A phenylalanine sits on a helix of the target, a DUF985 domain-containing protein, and offers its flat, nonpolar ring to a helical minibinder of 78 residues. All the structures and outcomes that follow are computed, and none is measured.

Target sequence: MNTKAKHYIEKLQLKLHPEGGWFREVYRADETISSDHLPKRYGSARCFSTSIYFLLEGVQFSSFHKLKSDEQWHFYDGSPVIIYSINETGILETIKLGNNLADGEMFQTVIKRNTWFAAEIADKNSFALIGCTVAPGFEFDDFELAKRNELLKLYPKFKHIISKLTKT

Starting binder sequence: DRLRRRLRRVARRARRVARRFLKANANDPYLVQFAKYFLREFHKMSRNAKTDGDISDAIEYALDFIDYLEESLREQAQ

Predicted complex (target, then binder):
Amino acid sequence: MNTKAKHYIEKLQLKLHPEGGWFREVYRADETISSDHLPKRYGSARCFSTSIYFLLEGVQFSSFHKLKSDEQWHFYDGSPVIIYSINETGILETIKLGNNLADGEMFQTVIKRNTWFAAEIADKNSFALIGCTVAPGFEFDDFELAKRNELLKLYPKFKHIISKLTKT
Amino acid sequence: DRLRRRLRRVARRARRVARRFLKANANDPYLVQFAKYFLREFHKMSRNAKTDGDISDAIEYALDFIDYLEESLREQAQ
């Protein structure tokens, strides 16, 4: 494991993330919005927002998944992160999250709701530390993990990236 | 038959490991929600599985879940 990645995991008290990598939820708002005042796609109340640290090291990746809410990603340190998204019209887009603006990297980006997306780090000998913020706050009822065969049926022309960045 | 017997064995193991994980992470709402989300999705896959391919997909899904839970428990114990 990269020495700096190990330092961050220890000092930030990160835990293994179920979709890949390491994380810790550092903020969950204590005020909520009732479901009557949220878009109908939410089946229950949500807090105002949640934030996590997220770390990918080496060959770890964030598997393709979809959220009912927008998610903001903020680059903190390490390798550039490549985010792959398949929007509702079936277009594959890529974003490089990082600090080299001259190379077209972005410090931050928003992944829009109802978008299949995955991520990996550009340098497999390194790590990336990121902040992720979701508003309304994250609940697993808003989360859908891709199943490889189902996503391949929807987007067969993206077979290589879907196969690479799904676990099953 | 053989695949469904294996699915039932993997399901029992998944529930057993999930109970340990939930006990160990009772104060982490994110991880509690994740374990509950996984079990709901696995149950749906198992109930809806019709072909040998469907059964194999459900087994693989559950094995990946078990691998995560056990690795997470080991990491937390150090």

That phenylalanine is F140, and binder residues Y30, Q33, F34 and Y37, all on helix 2, gather around it. Binder helix 3 runs past target L16, H17 and P18. The starting binder is the first working design, and each mutant is made from the working design and judged against it.

The predicted affinity of the mutant carrying Y30N, R40M and M45F comes out far behind. All three positions lie on helix 2. Binder Y30 hydrogen-bonds to target H17 and nestles among F23, F138 and F140, while binder R40 pairs with target D141 and binder M45 rests on target K147. The mutant cannot be placed reliably on the target. Losing the tyrosine ring is a plausible cause, but the replacements cannot be separated.

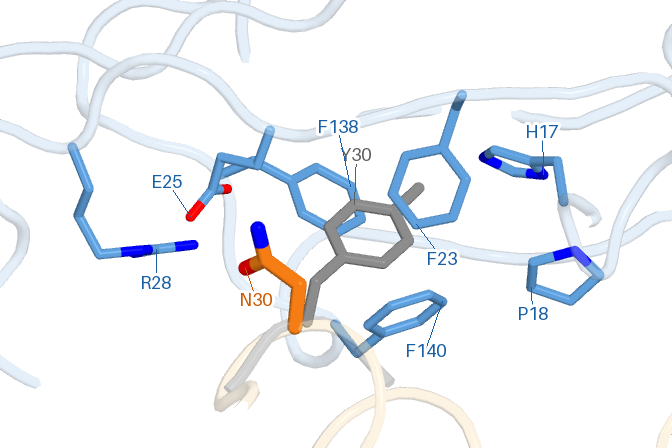
Y30N, laid onto the earlier design's pose, with the old side chain gray, the new one orange, and target residues including H17, F23, F138 and F140 blue. These views use one predicted model apiece and draw its polar contacts as dashes; only those that persist from model to model count as bonds in the text.

If the binder undergoes F34V, E60R and S72H, its complex is predicted to form far less readily. Binder F34 lies against target P18 and F140; on helix 3, E60 meets target T168 and S72 grazes target L16. A short, branched valine may fail to fill the ring's space, but with no dependable model of the bound mutant, the cause remains open.

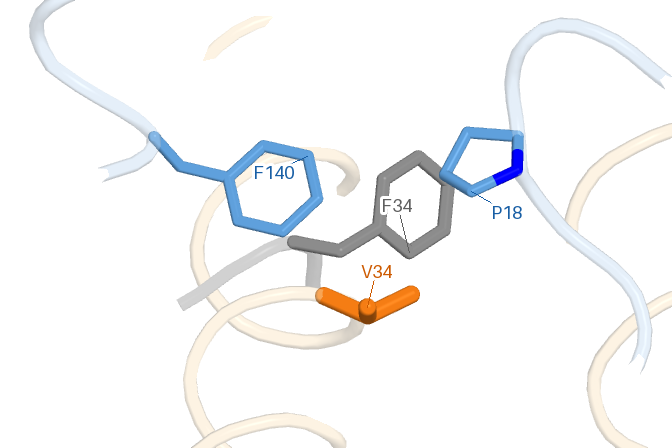
F34V beside target P18 and F140.

Bearing F34L, the binder is expected to bind with about unchanged strength. Leucine keeps the contacts with target P18 and F140 and adds H17, while binder F38 reaches P18 too. Position 34 apparently can do without a ring if it has enough nonpolar bulk. A tie does not displace the working design, so F34 stays.

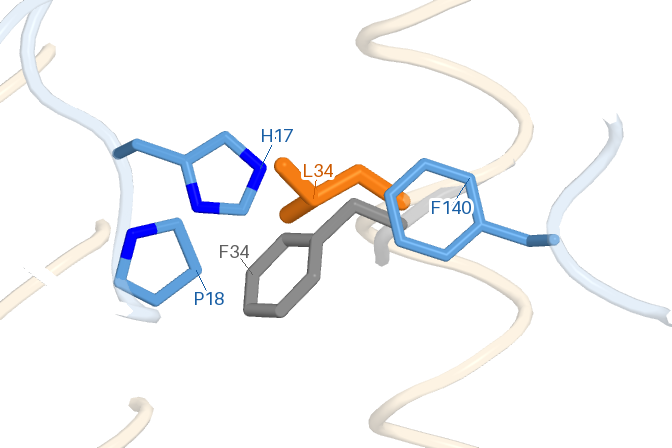
F34L with target H17, P18 and F140.

With Y30F, E71N and E75G, the computed affinity falls behind. Phenylalanine keeps the aromatic neighbors of Y30 but lacks its hydroxyl, and the hydrogen bond to target H17 disappears. On helix 3, E71 and E75 both lean on target L16, and E75 on W22 as well, whereas their shorter successors make no lasting contact. Either loss could matter, as could glycine's tendency to loosen a helix.

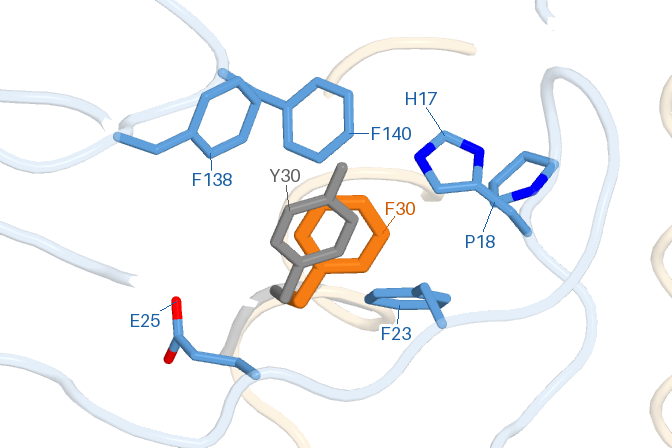
Y30F among target residues including H17, F23, F138 and F140.

After Y37W, the complex is predicted to form more readily. On helix 2, the tyrosine lies against target F140 and F143 and hydrogen-bonds to the backbone of L145. Tryptophan keeps both phenylalanine contacts and bonds to the backbone of F140 instead. Its broader ring probably covers this nonpolar patch better. W37 enters the working design.

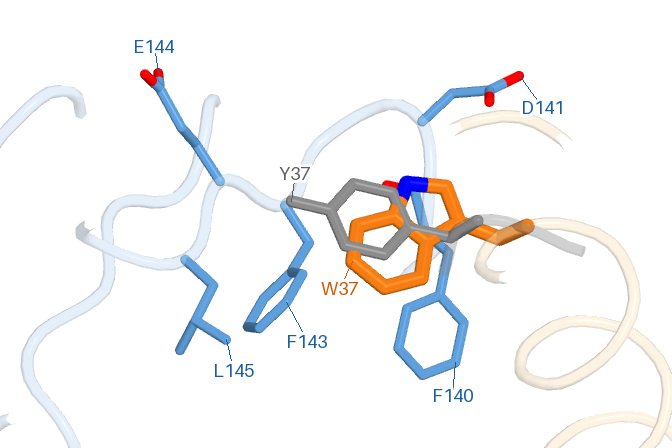
Y37W near target F140, F143 and L145.

Bearing Y68G, the binder is predicted to bind far more strongly. Y68, on helix 3, touches target L16, H17 and P18 and hydrogen-bonds to the L16 backbone, while glycine only brushes P18. However, binder F21 now reaches P18 from helix 1, and binder F34 adds target H17 and E19. The gain comes despite the loss of hydrogen bonds from binder Q33 and W37 as well. A reasonable inference is that the tyrosine props the surfaces apart, so that even a well-connected side chain can obstruct a better fit. G68 is carried forward.

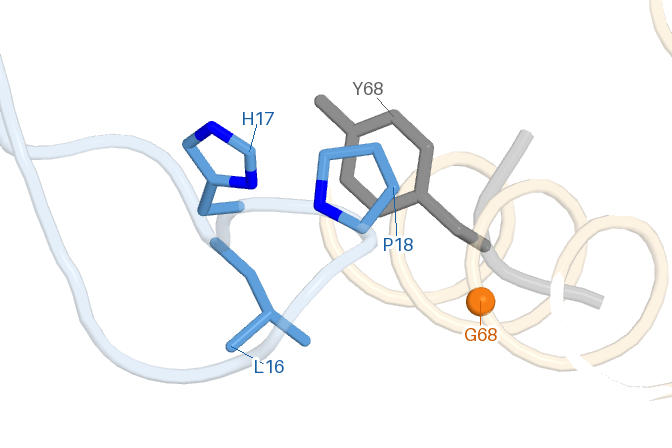
Y68G opposite target L16, H17 and P18.

The modelled affinity of the L31V mutant, set against this working design, comes out behind. Both side chains touch target F23 from helix 2, and binder N25 even gains a hydrogen bond to target K15, so the contacts do not explain the decline. Valine's shorter reach or poorer fit to a helix may be responsible.

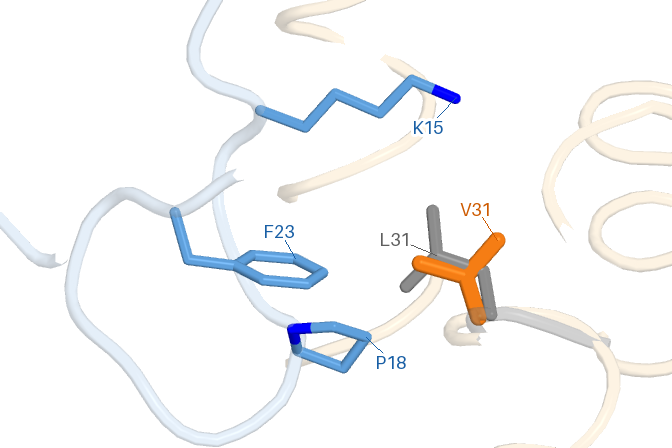
L31V with target K15, P18 and F23.

If the binder undergoes L31W, W37Y and D57S, its complex is expected to form about as readily. W31 extends beyond target F23 to K15, H17 and P18. Y37 trades packing against target L145 for a bond to its backbone, and S57 on helix 3 hydrogen-bonds to target N149, which aspartate scarcely reaches. Since tyrosine has already fared worse than tryptophan at 37, gains elsewhere may be cancelling a loss there. None of these replacements is kept.

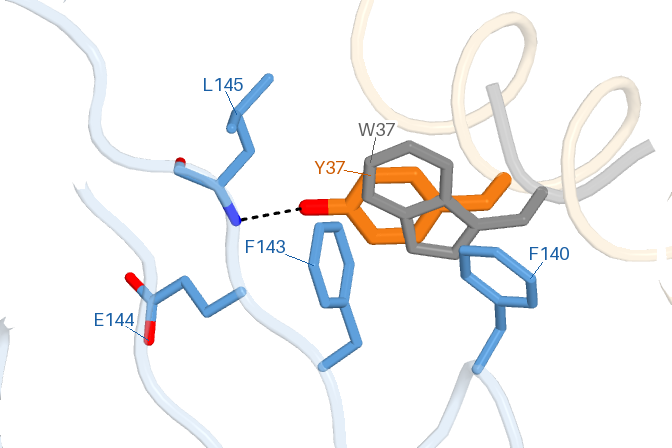
W37Y alongside target F140, F143, E144 and L145.

Bearing D28N, the binder holds the target with much the same predicted strength. D28, in the loop before helix 2, forms a salt bridge with target K15, which neutral asparagine hardly touches. The bridge seems to add little, as is common for charge pairs that compete with water.

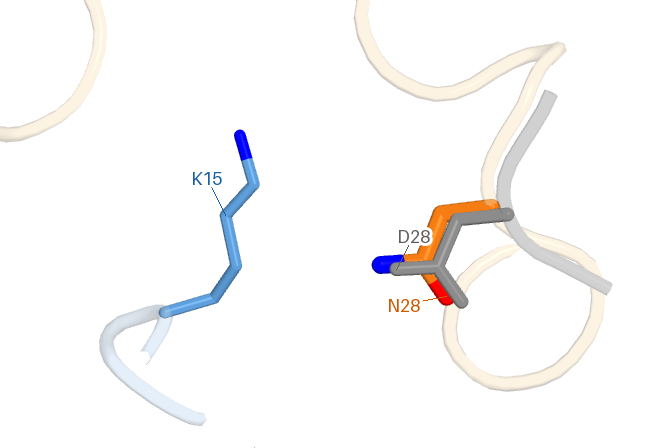
D28N next to target K15.

The computed affinity of the Y61E mutant comes out about even. On helix 3, tyrosine only skims target T168, and glutamate skims both T168 and K147. The new negative charge forms no salt bridge with that lysine, which may be why it earns nothing.

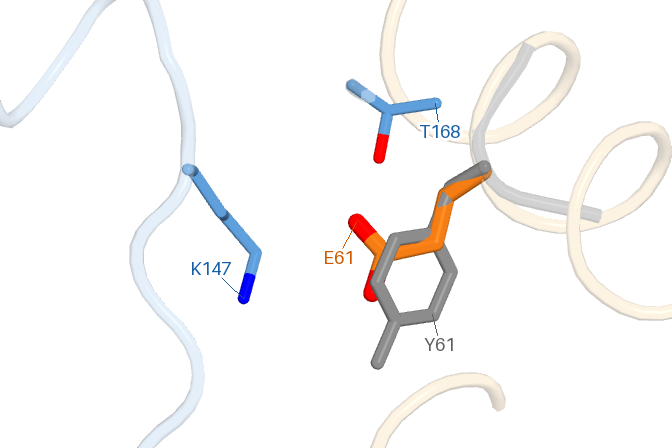
Y61E with target K147 and T168.

With E60S, the complex is predicted to form about as readily. The binder's glutamate rests against T168, the target's terminal residue, and the shorter serine nearly loses touch with it. This contact appears dispensable.

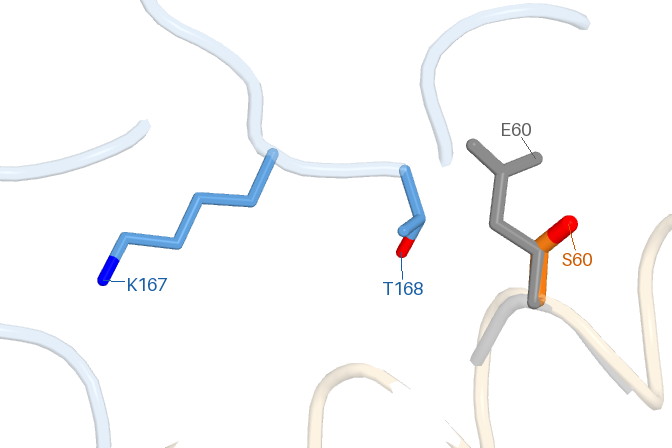
E60S near target K167 and T168.

Bearing D28P, Y30R and F34M, the binder is predicted to bind far less strongly. Proline gives up the bridge to target K15, and methionine keeps target H17, P18 and F140 but loses E19. R30 forms a salt bridge with target E25, yet abandons H17 and F140 and brings its positive charge close to target R28. Because positions 28 and 34 have each tolerated a change, suspicion falls on Y30R, although it is not tested alone.

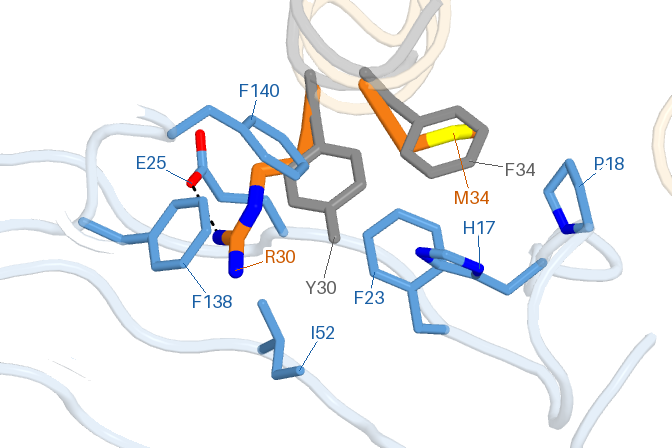
Y30R and F34M amid target residues including H17, P18, F23, E25 and F140.

The modelled affinity of the E60A mutant is roughly level with that of the working design. Alanine, like serine, retains only a glancing contact with target T168, and binder W37 also slips off target L145 at no evident cost. Position 60 seems to need neither length nor charge.

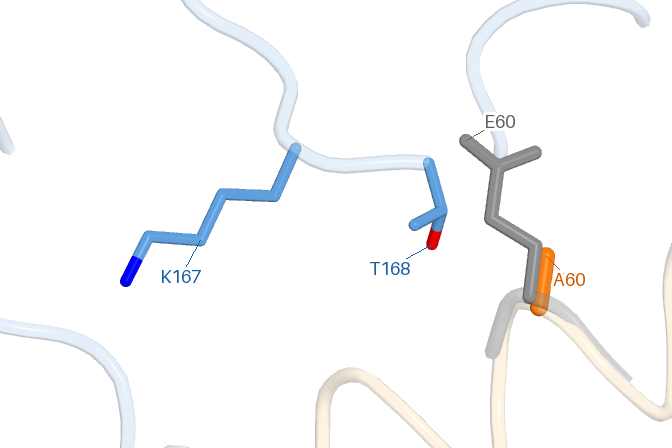
E60A beside target K167 and T168.

If the binder undergoes D64Y, its complex is expected to form about as readily. D64, on helix 3, touches target K167 and T168 but sits near the like charge of target E19. Tyrosine keeps those contacts and removes the repulsion, while binder Q33 regains hydrogen bonds to target E139 and the F140 backbone. The contacts look better, and they do not explain the tie. D64 stays.

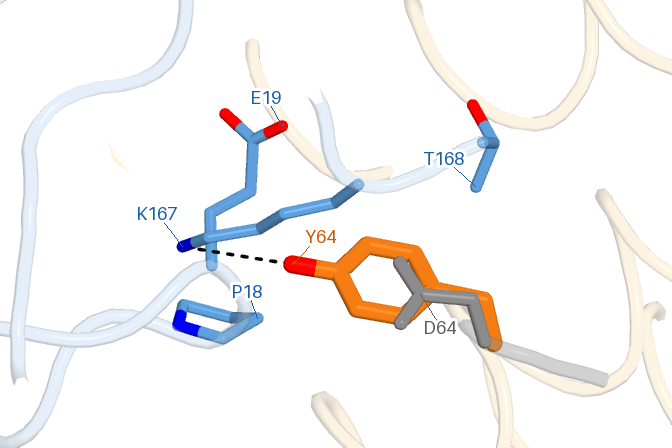
D64Y with target P18, E19, K167 and T168.

Bearing L31F, D64N and L69M, the binder is predicted to bind more strongly. F31 keeps target F23 and spreads onto K15 and H17. N64 turns the repulsion from target E19 into a hydrogen bond, and M69 on helix 3 rests on target P18 as leucine does. In addition, binder N25 bonds to target K15, and binder F65 settles against target E19 and L145. The wider ring and the neutral amide are both plausible contributors, but the credit belongs to the set, and all three join the working design.

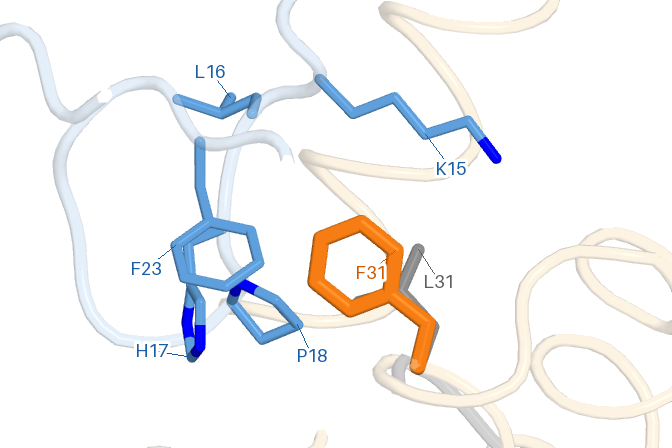
L31F facing target K15, L16, H17, P18 and F23.

The computed affinity of the Y61F mutant comes out about even. Without the hydroxyl, a faint contact with target K147 goes and one with T168 remains. As with glutamate, the position seems too peripheral to matter, and Y61 is retained.

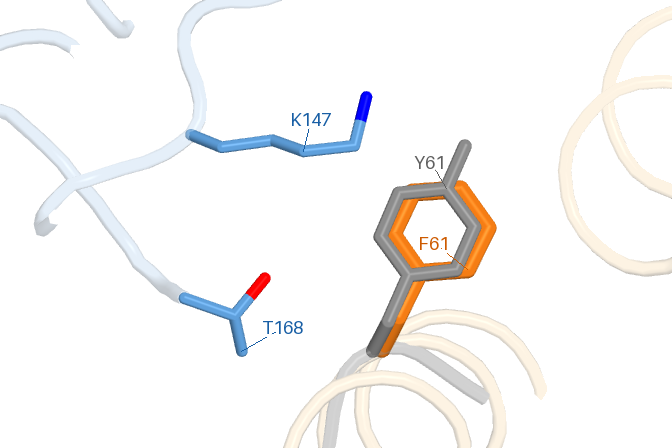
Y61F near target K147 and T168.

If the binder undergoes F21M, W37F and E60Q, its complex is predicted to form less readily. M21 scarcely reaches target P18, F37 keeps target F140 and F143 but loses L145, and Q60 draws back from target T168. Binder F31 also loses target H17, and binder N64 its bond to target E19. Given the tolerance of position 60, reduced ring surface at 21, 37 or both is the likelier cause. The mutant is set aside.

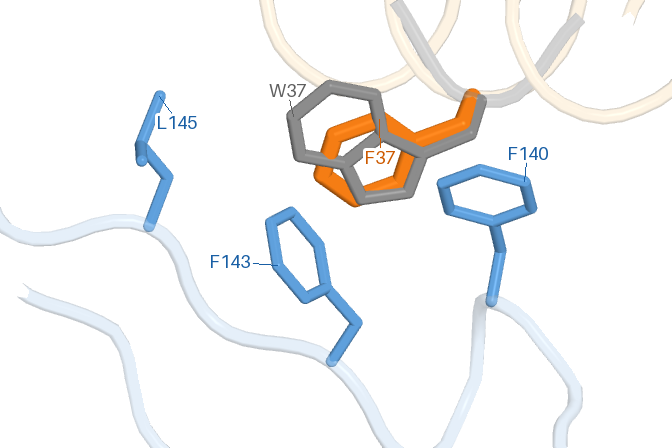
W37F with target F140, F143 and L145.

The best design overall therefore carries L31F, Y37W, D64N, Y68G and L69M. Its interface is modelled with confidence, and its predicted binding is far better than that of the starting binder.

Final binder sequence: DRLRRRLRRVARRARRVARRFLKANANDPYFVQFAKWFLREFHKMSRNAKTDGDISDAIEYALNFIDGMEESLREQAQ

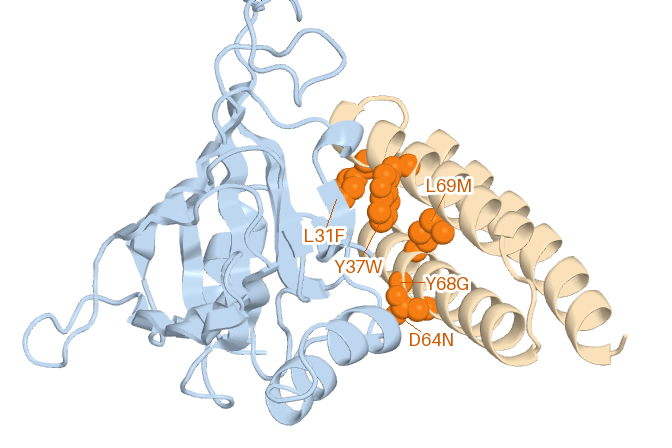
The whole final complex, with the target pale blue, the binder pale orange, and side chains that differ from the start as orange spheres.

For this target, the predictions favor an interface carried by large nonpolar side chains on binder helix 2. Tryptophan does best at 37, over target F140 and F143. Position 34 accepts phenylalanine or leucine against target P18 and F140. Position 31, on target F23, prefers leucine to valine and holds phenylalanine in the best combination. At 30, tyrosine supplies both a ring for the target's phenylalanines and a hydroxyl for its H17; every mutant lacking it fares worse, though each has other replacements too.

On helix 3, the predictions favor glycine over tyrosine at 68, apparently leaving room for binder F21 and F34 to close around target P18. A neutral amide at 64 may suit target E19, while binder positions 60 and 61 and the charge at 28 make little difference. The changes they discourage are tyrosine's bulk at 68, valine at 31 and, less certainly, valine at 34, less ring surface at 21 or 37, and the loss of Y30.